# Reshaping a minibinder against 8-oxo-dGTP diphosphatase

Our target was 8-oxo-dGTP diphosphatase from a Clostridiales bacterium, a type of enzyme that breaks down oxidized nucleotides. The site lay along an exposed strand, with hydrophobic side chains and arginines around it.

The target sequence: MSEGHGEILVVAALIAGPPHNGLPTWLLTRRSTPGAGYGQWELPGGKVEPGESPADALVRELQEELSITARIGRRRHVLSYKYPARRVILISFEVESEEKTWQLSVHDEARFVTAAEALTLPLLPADFYLFDDLMN

The starting design, an 80-residue minibinder: DEKDDFEEFLIEALKKMLEEYMENGKFDPKEKRYYFSSSNEEDMEEFLEKVRKYFGDDAYELIKSYFEDNPDLKIYLIFN

In silico complex, binder last:
Amino acid sequence: MSEGHGEILVVAALIAGPPHNGLPTWLLTRRSTPGAGYGQWELPGGKVEPGESPADALVRELQEELSITARIGRRRHVLSYKYPARRVILISFEVESEEKTWQLSVHDEARFVTAAEALTLPLLPADFYLFDDLMN
Amino acid sequence: DEKDDFEEFLIEALKKMLEEYMENGKFDPKEKRYYFSSSNEEDMEEFLEKVRKYFGDDAYELIKSYFEDNPDLKIYLIFN
């Protein structure tokens, strides 16, 4: 079946913010870690570790990245995208948080954006397709 | 629970479908692709038939029922 190390599973959060001009907004974060992806914007999230469910991974990543206690809702997207090193399978989830402010650890900015605004930013390539969908 | 098991099964089904497309040479990488949702019947049937092929009739019915209950779910296969 699988020959090993060709794919990774990644989870991402759709955290709604206040509407802007009647349009939904989503929390988007800018990567600040040197290396690949530096300065690019993404939905908060990360890799699923061995032994974790996707939802548990997202709870962990949101605690690590934003210092929030997340309540994981429905999946909105399942996306397979090939990066040069490997294929990523990304699952996006609707997420609710009691916290309304963030303490960032690996990102240097967090912003609520409409999908149209997101598409004007330097997004990680896979995230482009999520926001292209959210435009509709 | 059953929802978590279903999600793992869905992910595994997607991985097997990708493996078939990539390893068997049936997919032209320049012909990207493609998302589908429960509201696109042609794409849904194609996915469900792959599920039946690899996982059998019980899995087919389970995933079909899940998509009927979750009409907003979108699944993307991007080949770049």
């Amino acid at each position: 079946m699988s020959e090993g190390h060709g794919e990774i599973l990644v989870v991402a959060a759709l955290i709604a913010g206040p509407p802007h001009n009647g349009l939904p907004t989503w929390l988007l974060t800018r990567r600040s870690t040197p290396g690949a992806g530096y300065g690019q914007w993404e939905l908060p999230g990360g890799k699923v570790e061995p032994g974790e469910s996707p939802a548990d991974a997202l709870v962990r990543e949101l605690q690590e990245e934003l210092s929030i206690t997340a309540r994981i809702g429905r999946r909105r997207h399942v996306l397979s995208y090939k990066y040069p090193a490997r294929r990523v399978i990304l699952i996006s989830f609707e997420v609710e948080s009691e916290e309304k402010t963030w303490q960032l650890s690996v990102h240097d900015e967090a912003r609520f954006v409409t999908a149209a605004e997101a598409l004007t930013l330097p997004l990680l390539p896979a995230d482009f397709y999520l926001f292209d969908d959210l435009m509709n | 629970d059953e929802k978590d098991d279903f999600e793992e099964f869905l992910i595994e089904a997607l991985k097997k479908m990708l493996e078939e497309y990539m390893e068997n040479g049936k997919f032209d990488p320049k012909e990207k692709r493609y998302y589908f949702s429960s509201s696109n019947e042609e794409d849904m049937e194609e996915f469900l038939e792959k599920v039946r092929k690899y996982f059998g009739d019980d899995a087919y019915e389970l995933i079909k029922s899940y998509f009927e209950d979750n009409p907003d779910l979108k699944i993307y296969l991007i080949f770049n």

The structures and outcomes here all came from computational prediction, and no binding was measured.

At the outset, the binder's second strand paired with the backbone of target Arg76, Val78 and Ser80, while its first helix lay against target Leu9, Arg75, Val78 and Ile89. In each trial, a script made mutations in the best binder so far, which we'll call the reference.

## Trial 1: methionine in place of Glu7

With methionine at this first-helix position, the design ranked worse. The binder's glutamate had rested against target Arg75 and formed a salt bridge with it, whereas the variant could not be placed reliably on the target. Methionine probably gave up the charge pairing without offering enough in return.

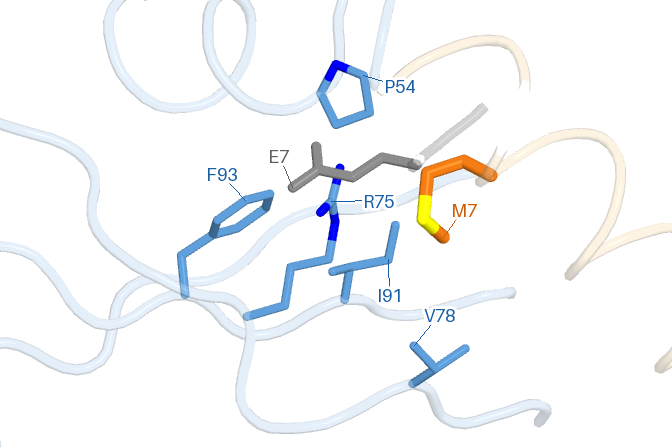
Methionine (orange) in place of binder Glu7 (gray), with target residues including Arg75 and Val78 in blue. Only one of the repeated predictions is pictured each time, with dashes for its possible hydrogen bonds; the text counts only contacts that most of the models share.

## Trial 2: lysine in place of Glu8

Reversing this charge left the ranking about the same. Although it sat in the first helix, neither side chain kept a contact with the target, and the starting design remained the reference.

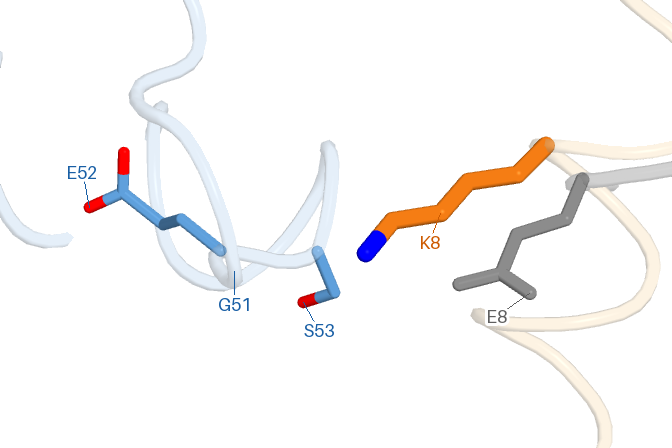
Lysine in place of Glu8, with target Gly51, Glu52 and Ser53.

## Trial 3: isoleucine in place of Leu18, asparagine in place of Glu19, isoleucine in place of Tyr76

Together, these mutations made the modelled interaction stronger. In the binder's first helix, Ile18 settled against target Arg87, which leucine had only grazed, and Asn19 brushed target Glu7. On the binder's strand, Ile76 lost tyrosine's hydrogen bond to target Asp133 but kept the backbone pairing and the packing against target Leu79 and Asp133.

Isoleucine's branched side chain suits a strand, which may have helped, as may the closer fit at Arg87. No mutation could be credited alone, and all three entered the new reference.

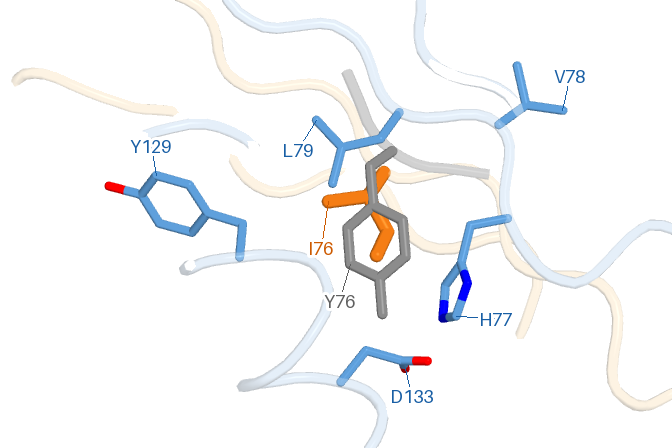
Isoleucine in place of Tyr76, with target Val78, Leu79 and Asp133.

## Trial 4: threonine in place of Ile11, tryptophan in place of Arg33, proline in place of Asp72

The predicted effect of this set was negative, and no dependable pose emerged. In the reference, binder Ile11 had packed against target Leu9 and Ile91. From the binder's loops, Arg33 had hydrogen-bonded to target Tyr129, and Asp72 had made a salt bridge with target Arg74. A polar group in a hydrophobic patch, a bulky ring or a lost charge could each have been responsible.

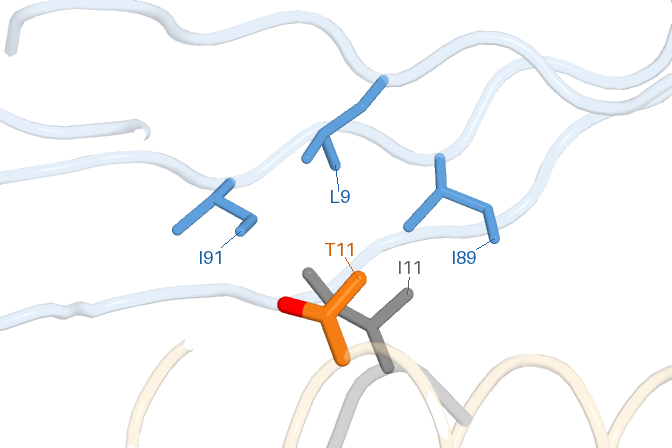
Threonine in place of Ile11, laid onto the earlier pose, with target Leu9, Ile89 and Ile91.

## Trial 5: glutamate in place of Asp57, phenylalanine in place of Tyr66

Predicted affinity held roughly steady with these third-helix mutations. Binder position 57 had no lasting target contact either way. At position 66, removing the hydroxyl exchanged a hydrogen bond to target Arg75 for packing against it, perhaps an even trade. Neither mutation was kept.

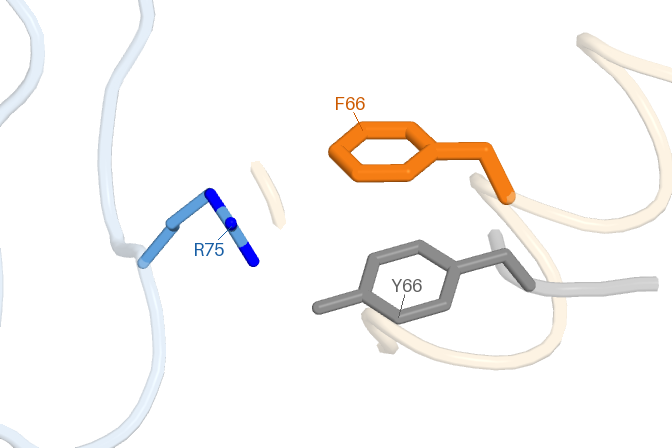
Phenylalanine in place of Tyr66, with target Arg75.

## Trial 6: glutamate in place of Lys3, methionine in place of Leu14

This pair in the first helix ranked better and became part of the reference. Binder Lys3 had held a positive charge near target Arg75, and glutamate turned that repulsion into a salt bridge. Met14 lay against target Val78, as leucine had. The charge reversal offered the more obvious explanation, though the two mutations were not tested apart.

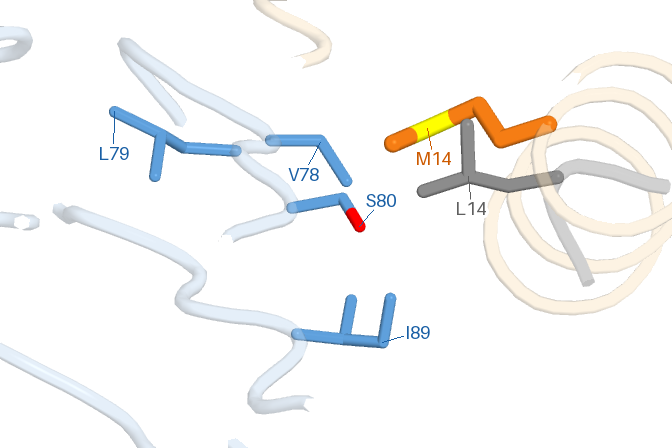
Methionine in place of Leu14, with target Val78, Leu79, Ser80 and Ile89.

## Trial 7: valine in place of Ile75

Trimming this second-strand residue made no real difference to the ranking. Both side chains only skimmed target Val78, so the missing methyl group probably had little to do there. Isoleucine stayed.

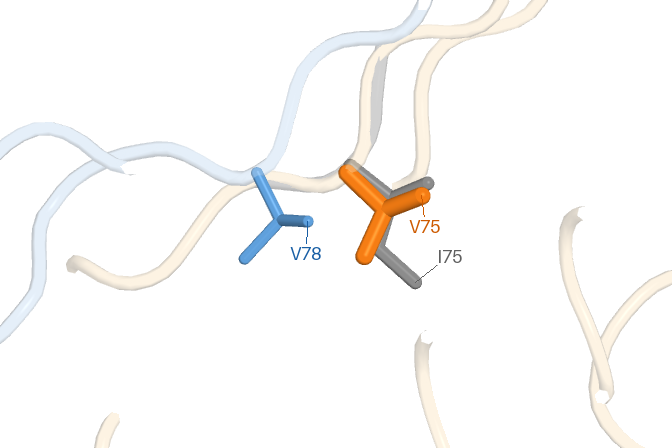
Valine in place of Ile75, with target Val78.

## Trial 8: valine in place of Ile18, glycine in place of Asp72

Here predicted affinity fell sharply. Binder Val18 still reached target Arg87, but Gly72 lost aspartate's packing and salt bridge with target Arg74. Glycine may also have loosened the loop leading into the binder's strand. The contacts pointed toward position 72 without ruling out a cost from valine.

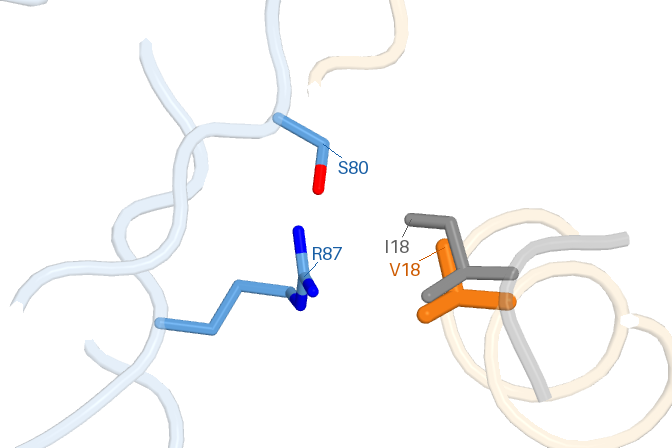
Valine in place of Ile18, with target Ser80 and Arg87.

## Trial 9: methionine in place of Leu10, glutamine in place of Ile18

The modelled interaction got weaker with these first-helix mutations. Met10 lost leucine's contact with target Val78, and Gln18 replaced packing against target Arg87 with hydrogen bonds to target Ser80 and Arg87. The salt bridge from binder Asp72 to target Arg74 also disappeared. Polar groups must shed water to pair up, so the new bonds may not have repaid those losses.

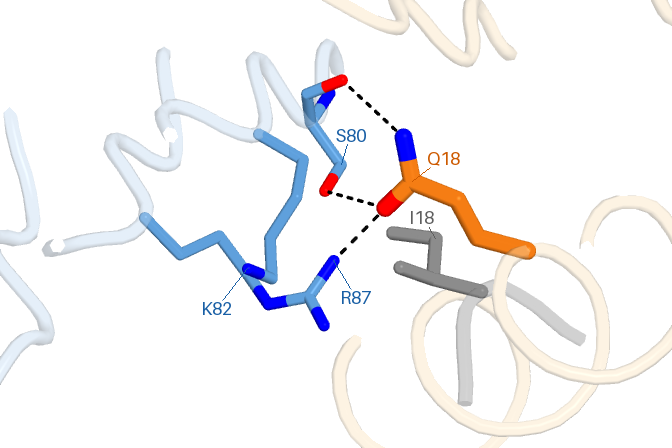
Glutamine in place of Ile18, with target Ser80, Lys82 and Arg87.

## Trial 10: tyrosine in place of Glu7

With tyrosine here, the design ranked far better and took over as the reference. The binder's glutamate had touched target Pro54, Arg75 and Ile91. Tyrosine gave up the salt bridge to Arg75 and lay against both Arg75 and Val78. Binder Glu3 also gained packing against target Arg75, and binder Ile11 against target Val78.

Why had methionine fared so differently? A flat, rigid ring may cover arginine and valine better than a flexible chain. The background had changed too, since Glu3 now supplied another partner for the arginine's charge.

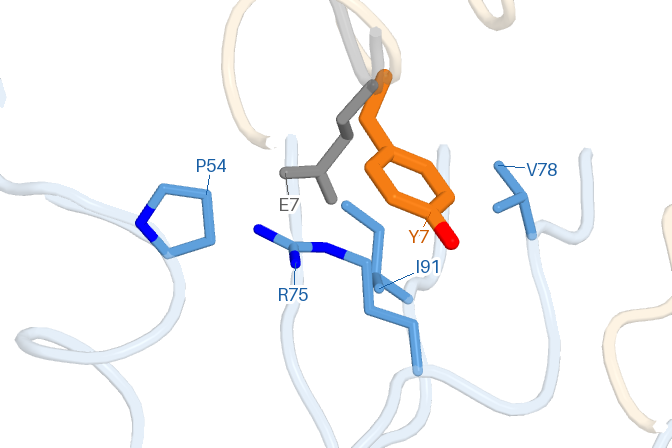
Tyrosine in place of binder Glu7, with target Pro54, Arg75, Val78 and Ile91.

## Trial 11: serine in place of Asp4

Serine near the start of the first helix had a negative predicted effect. Aspartate had formed a salt bridge with target Arg75, while serine held no stable contact, and binder Ile11 slipped off target Val78. Even with Glu3 next door, this acid apparently mattered.

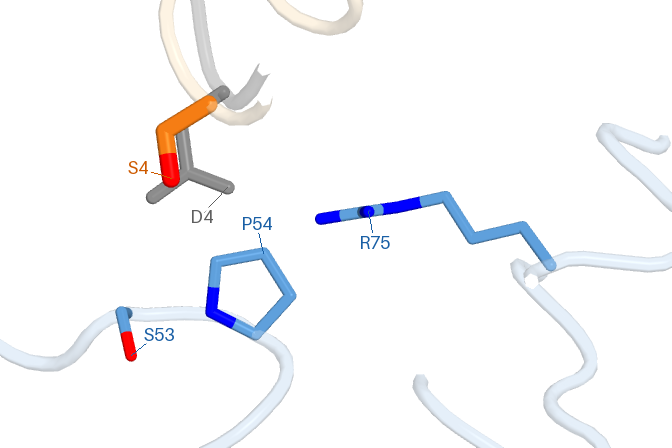
Serine in place of Asp4, with target Ser53, Pro54 and Arg75.

## Trial 12: arginine in place of Phe79

This mutation, just past the binder's second strand, ranked far worse. Neither residue made a lasting target contact, so the contacts did not explain the drop. Phenylalanine might have supported the binder's own fold.

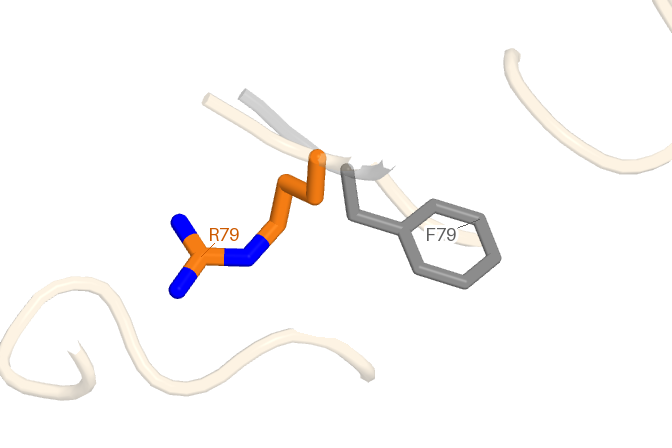
Arginine in place of Phe79, with no target residue close enough to draw.

## Trial 13: methionine in place of Phe6, lysine in place of Glu8

Predicted affinity fell with this pair. Neither first-helix position engaged the target before or after, although binder Ile11 lost its packing against target Val78. Lys8 alone had been neutral in the starting design, which hinted at an indirect role for Phe6, perhaps in positioning the helix.

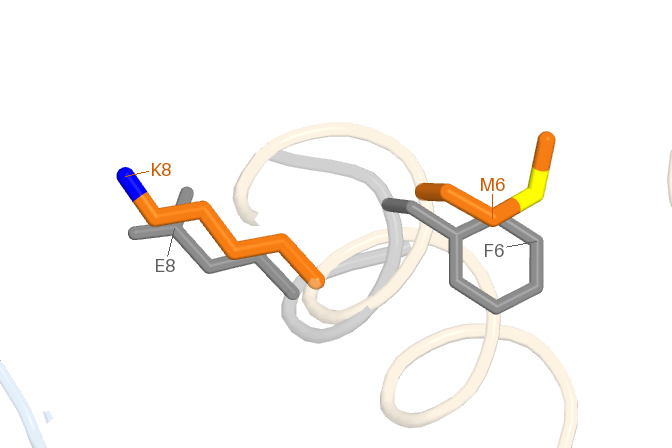
Methionine in place of Phe6 and lysine in place of Glu8, with no target residue near enough to show.

## Trial 14: serine in place of Asp4, lysine in place of Glu41

The combination ranked worse. Serine again removed a salt bridge to target Arg75, and binder Glu3 and Ile11 lost packing against target Arg75 and Val78, respectively. Position 41, in the binder's second helix, had no steady contact with either charge. Given trial 11, serine could have accounted for the result.

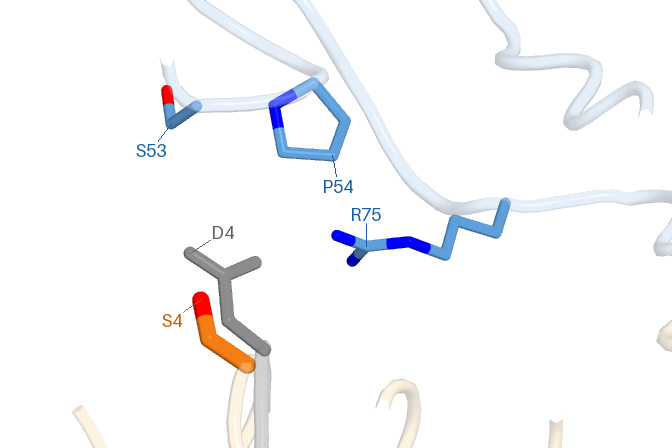
Serine in place of Asp4, shown with target Ser53, Pro54 and Arg75.

## Trial 15: alanine in place of Tyr7, arginine in place of Glu12

These mutations made the modelled interaction much weaker. Where the binder's tyrosine had covered target Arg75 and Val78, alanine scarcely reached Arg75, and the supporting packing from binder Glu3 and Ile11 went too. Position 12, further along the helix, held no target contact in either form, making the missing ring the likelier cause.

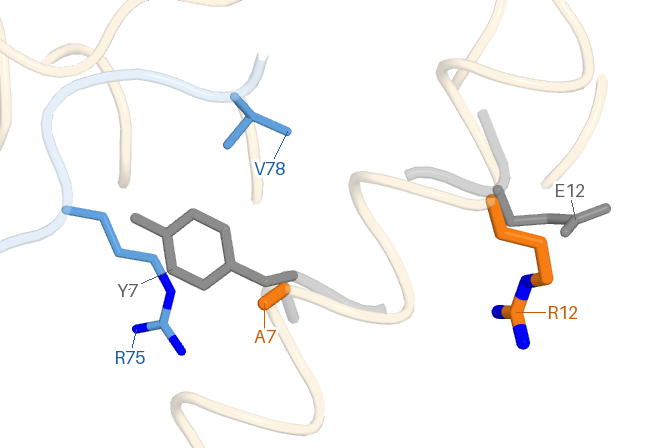
Alanine in place of Tyr7 and arginine in place of Glu12, with target Arg75 and Val78.

## Trial 16: serine in place of Asp4, arginine in place of Glu12, phenylalanine in place of Tyr66

The predicted effect of the three was strongly negative. Binder Ser4 lost the salt bridge to target Arg75 and merely brushed target Leu9, while Arg12 found no steady partner. Binder Phe66 gained packing against Arg75, but binder Glu3, Ile11 and Lys15 each lost some packing. The drop exceeded that for serine alone, and the contacts did not clearly say why.

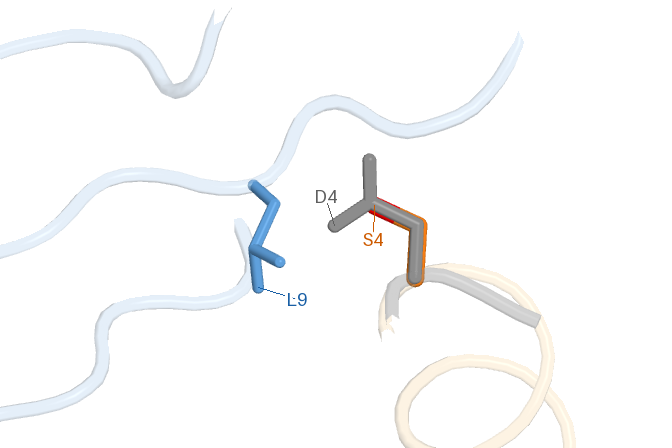
Serine in place of Asp4, with the old binder laid onto the new pose and target Leu9 drawn.

## Trial 17: alanine in place of Ile18, glycine in place of Asp72

With both side chains cut back, predicted affinity fell steeply. Binder Ala18 hardly reached target Arg87, and Gly72 lost the packing and salt bridge with target Arg74. Contacts around target Arg75 shifted as well, and its salt bridge with binder Asp4 broke. Both variants carrying Gly72 had now ranked far worse, but each had also altered position 18.

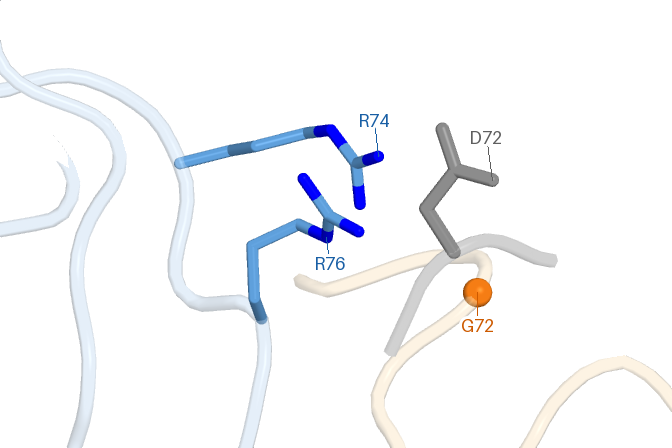
Glycine in place of Asp72, with target Arg74 and Arg76.

## Trial 18: alanine in place of Leu73, threonine in place of Ile76

This variant ranked far worse, and its placement on the target was uncertain. Binder Leu73 had leaned on target Arg75 from the loop, while Ile76 had paired with the target strand and packed against its Leu79 and the nearby Asp133. A smaller residue at one position and a more polar one at the other probably removed hydrophobic support for the pairing.

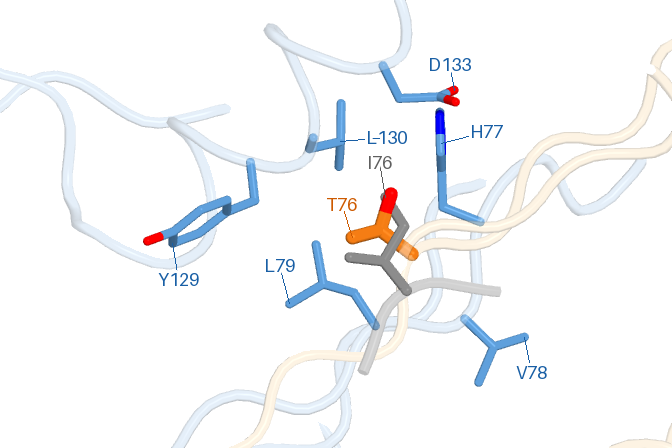
Threonine in place of Ile76, laid onto the earlier pose, with target Val78, Leu79 and Asp133.

## Trial 19: arginine in place of Glu12

On its own, this charge reversal left predicted affinity essentially unchanged, and it was not kept. Neither side chain held a contact with the target. That strengthened the case that losing binder Tyr7 had driven the large fall in trial 15.

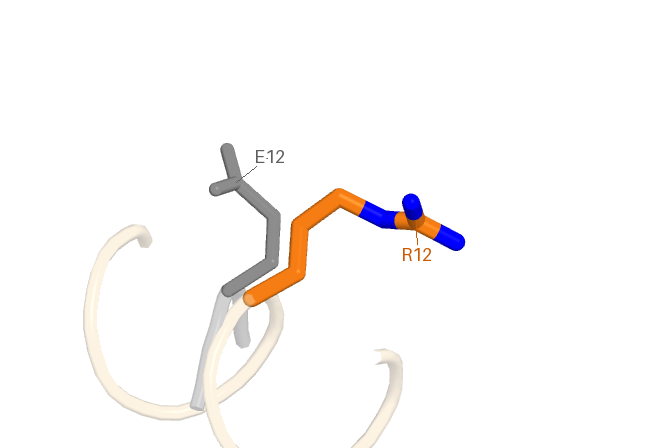
Arginine in place of Glu12, with no target residue within drawing range.

## The final design

The best design came from trial 10. It ranked far better than the start, and its interface was predicted with confidence. It carried glutamate in place of Lys3, tyrosine in place of Glu7, methionine in place of Leu14, asparagine in place of Glu19, and isoleucine in place of both Leu18 and Tyr76.

Its sequence: DEEDDFYEFLIEAMKKMINEYMENGKFDPKEKRYYFSSSNEEDMEEFLEKVRKYFGDDAYELIKSYFEDNPDLKIILIFN

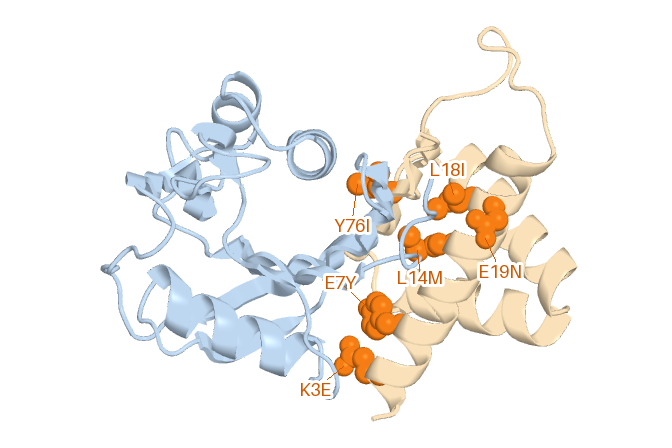
The final complex, with the target pale blue, the binder pale orange and side chains that differ from the start as orange spheres.

## What this target wanted from a binder

Around target Arg75, the predictions favored acids at binder positions 3 and 4, together with a tyrosine at position 7 that also reached target Val78. Further along the helix, they favored hydrophobic side chains: Ile11 and Met14 against target Val78, and Ile18 against target Arg87.

The rest of the interface relied largely on strand pairing, with the backbones of binder Lys74, Ile76 and Ile78 running along target Arg76, Val78 and Ser80. The favored designs had a hydrophobic residue at position 76, leucine at 73, and an acid at 72 facing target Arg74. Among these interface preferences, only those at positions 4 and 7 rested on single mutations.

The predictions argued against a positive charge beside target Arg75, against losing the acids at binder positions 4 and 72, and against small or polar replacements for the packing residues, even when hydrogen bonds were gained. They also favored keeping binder Phe79, and probably Phe6, although neither had a steady contact with the target.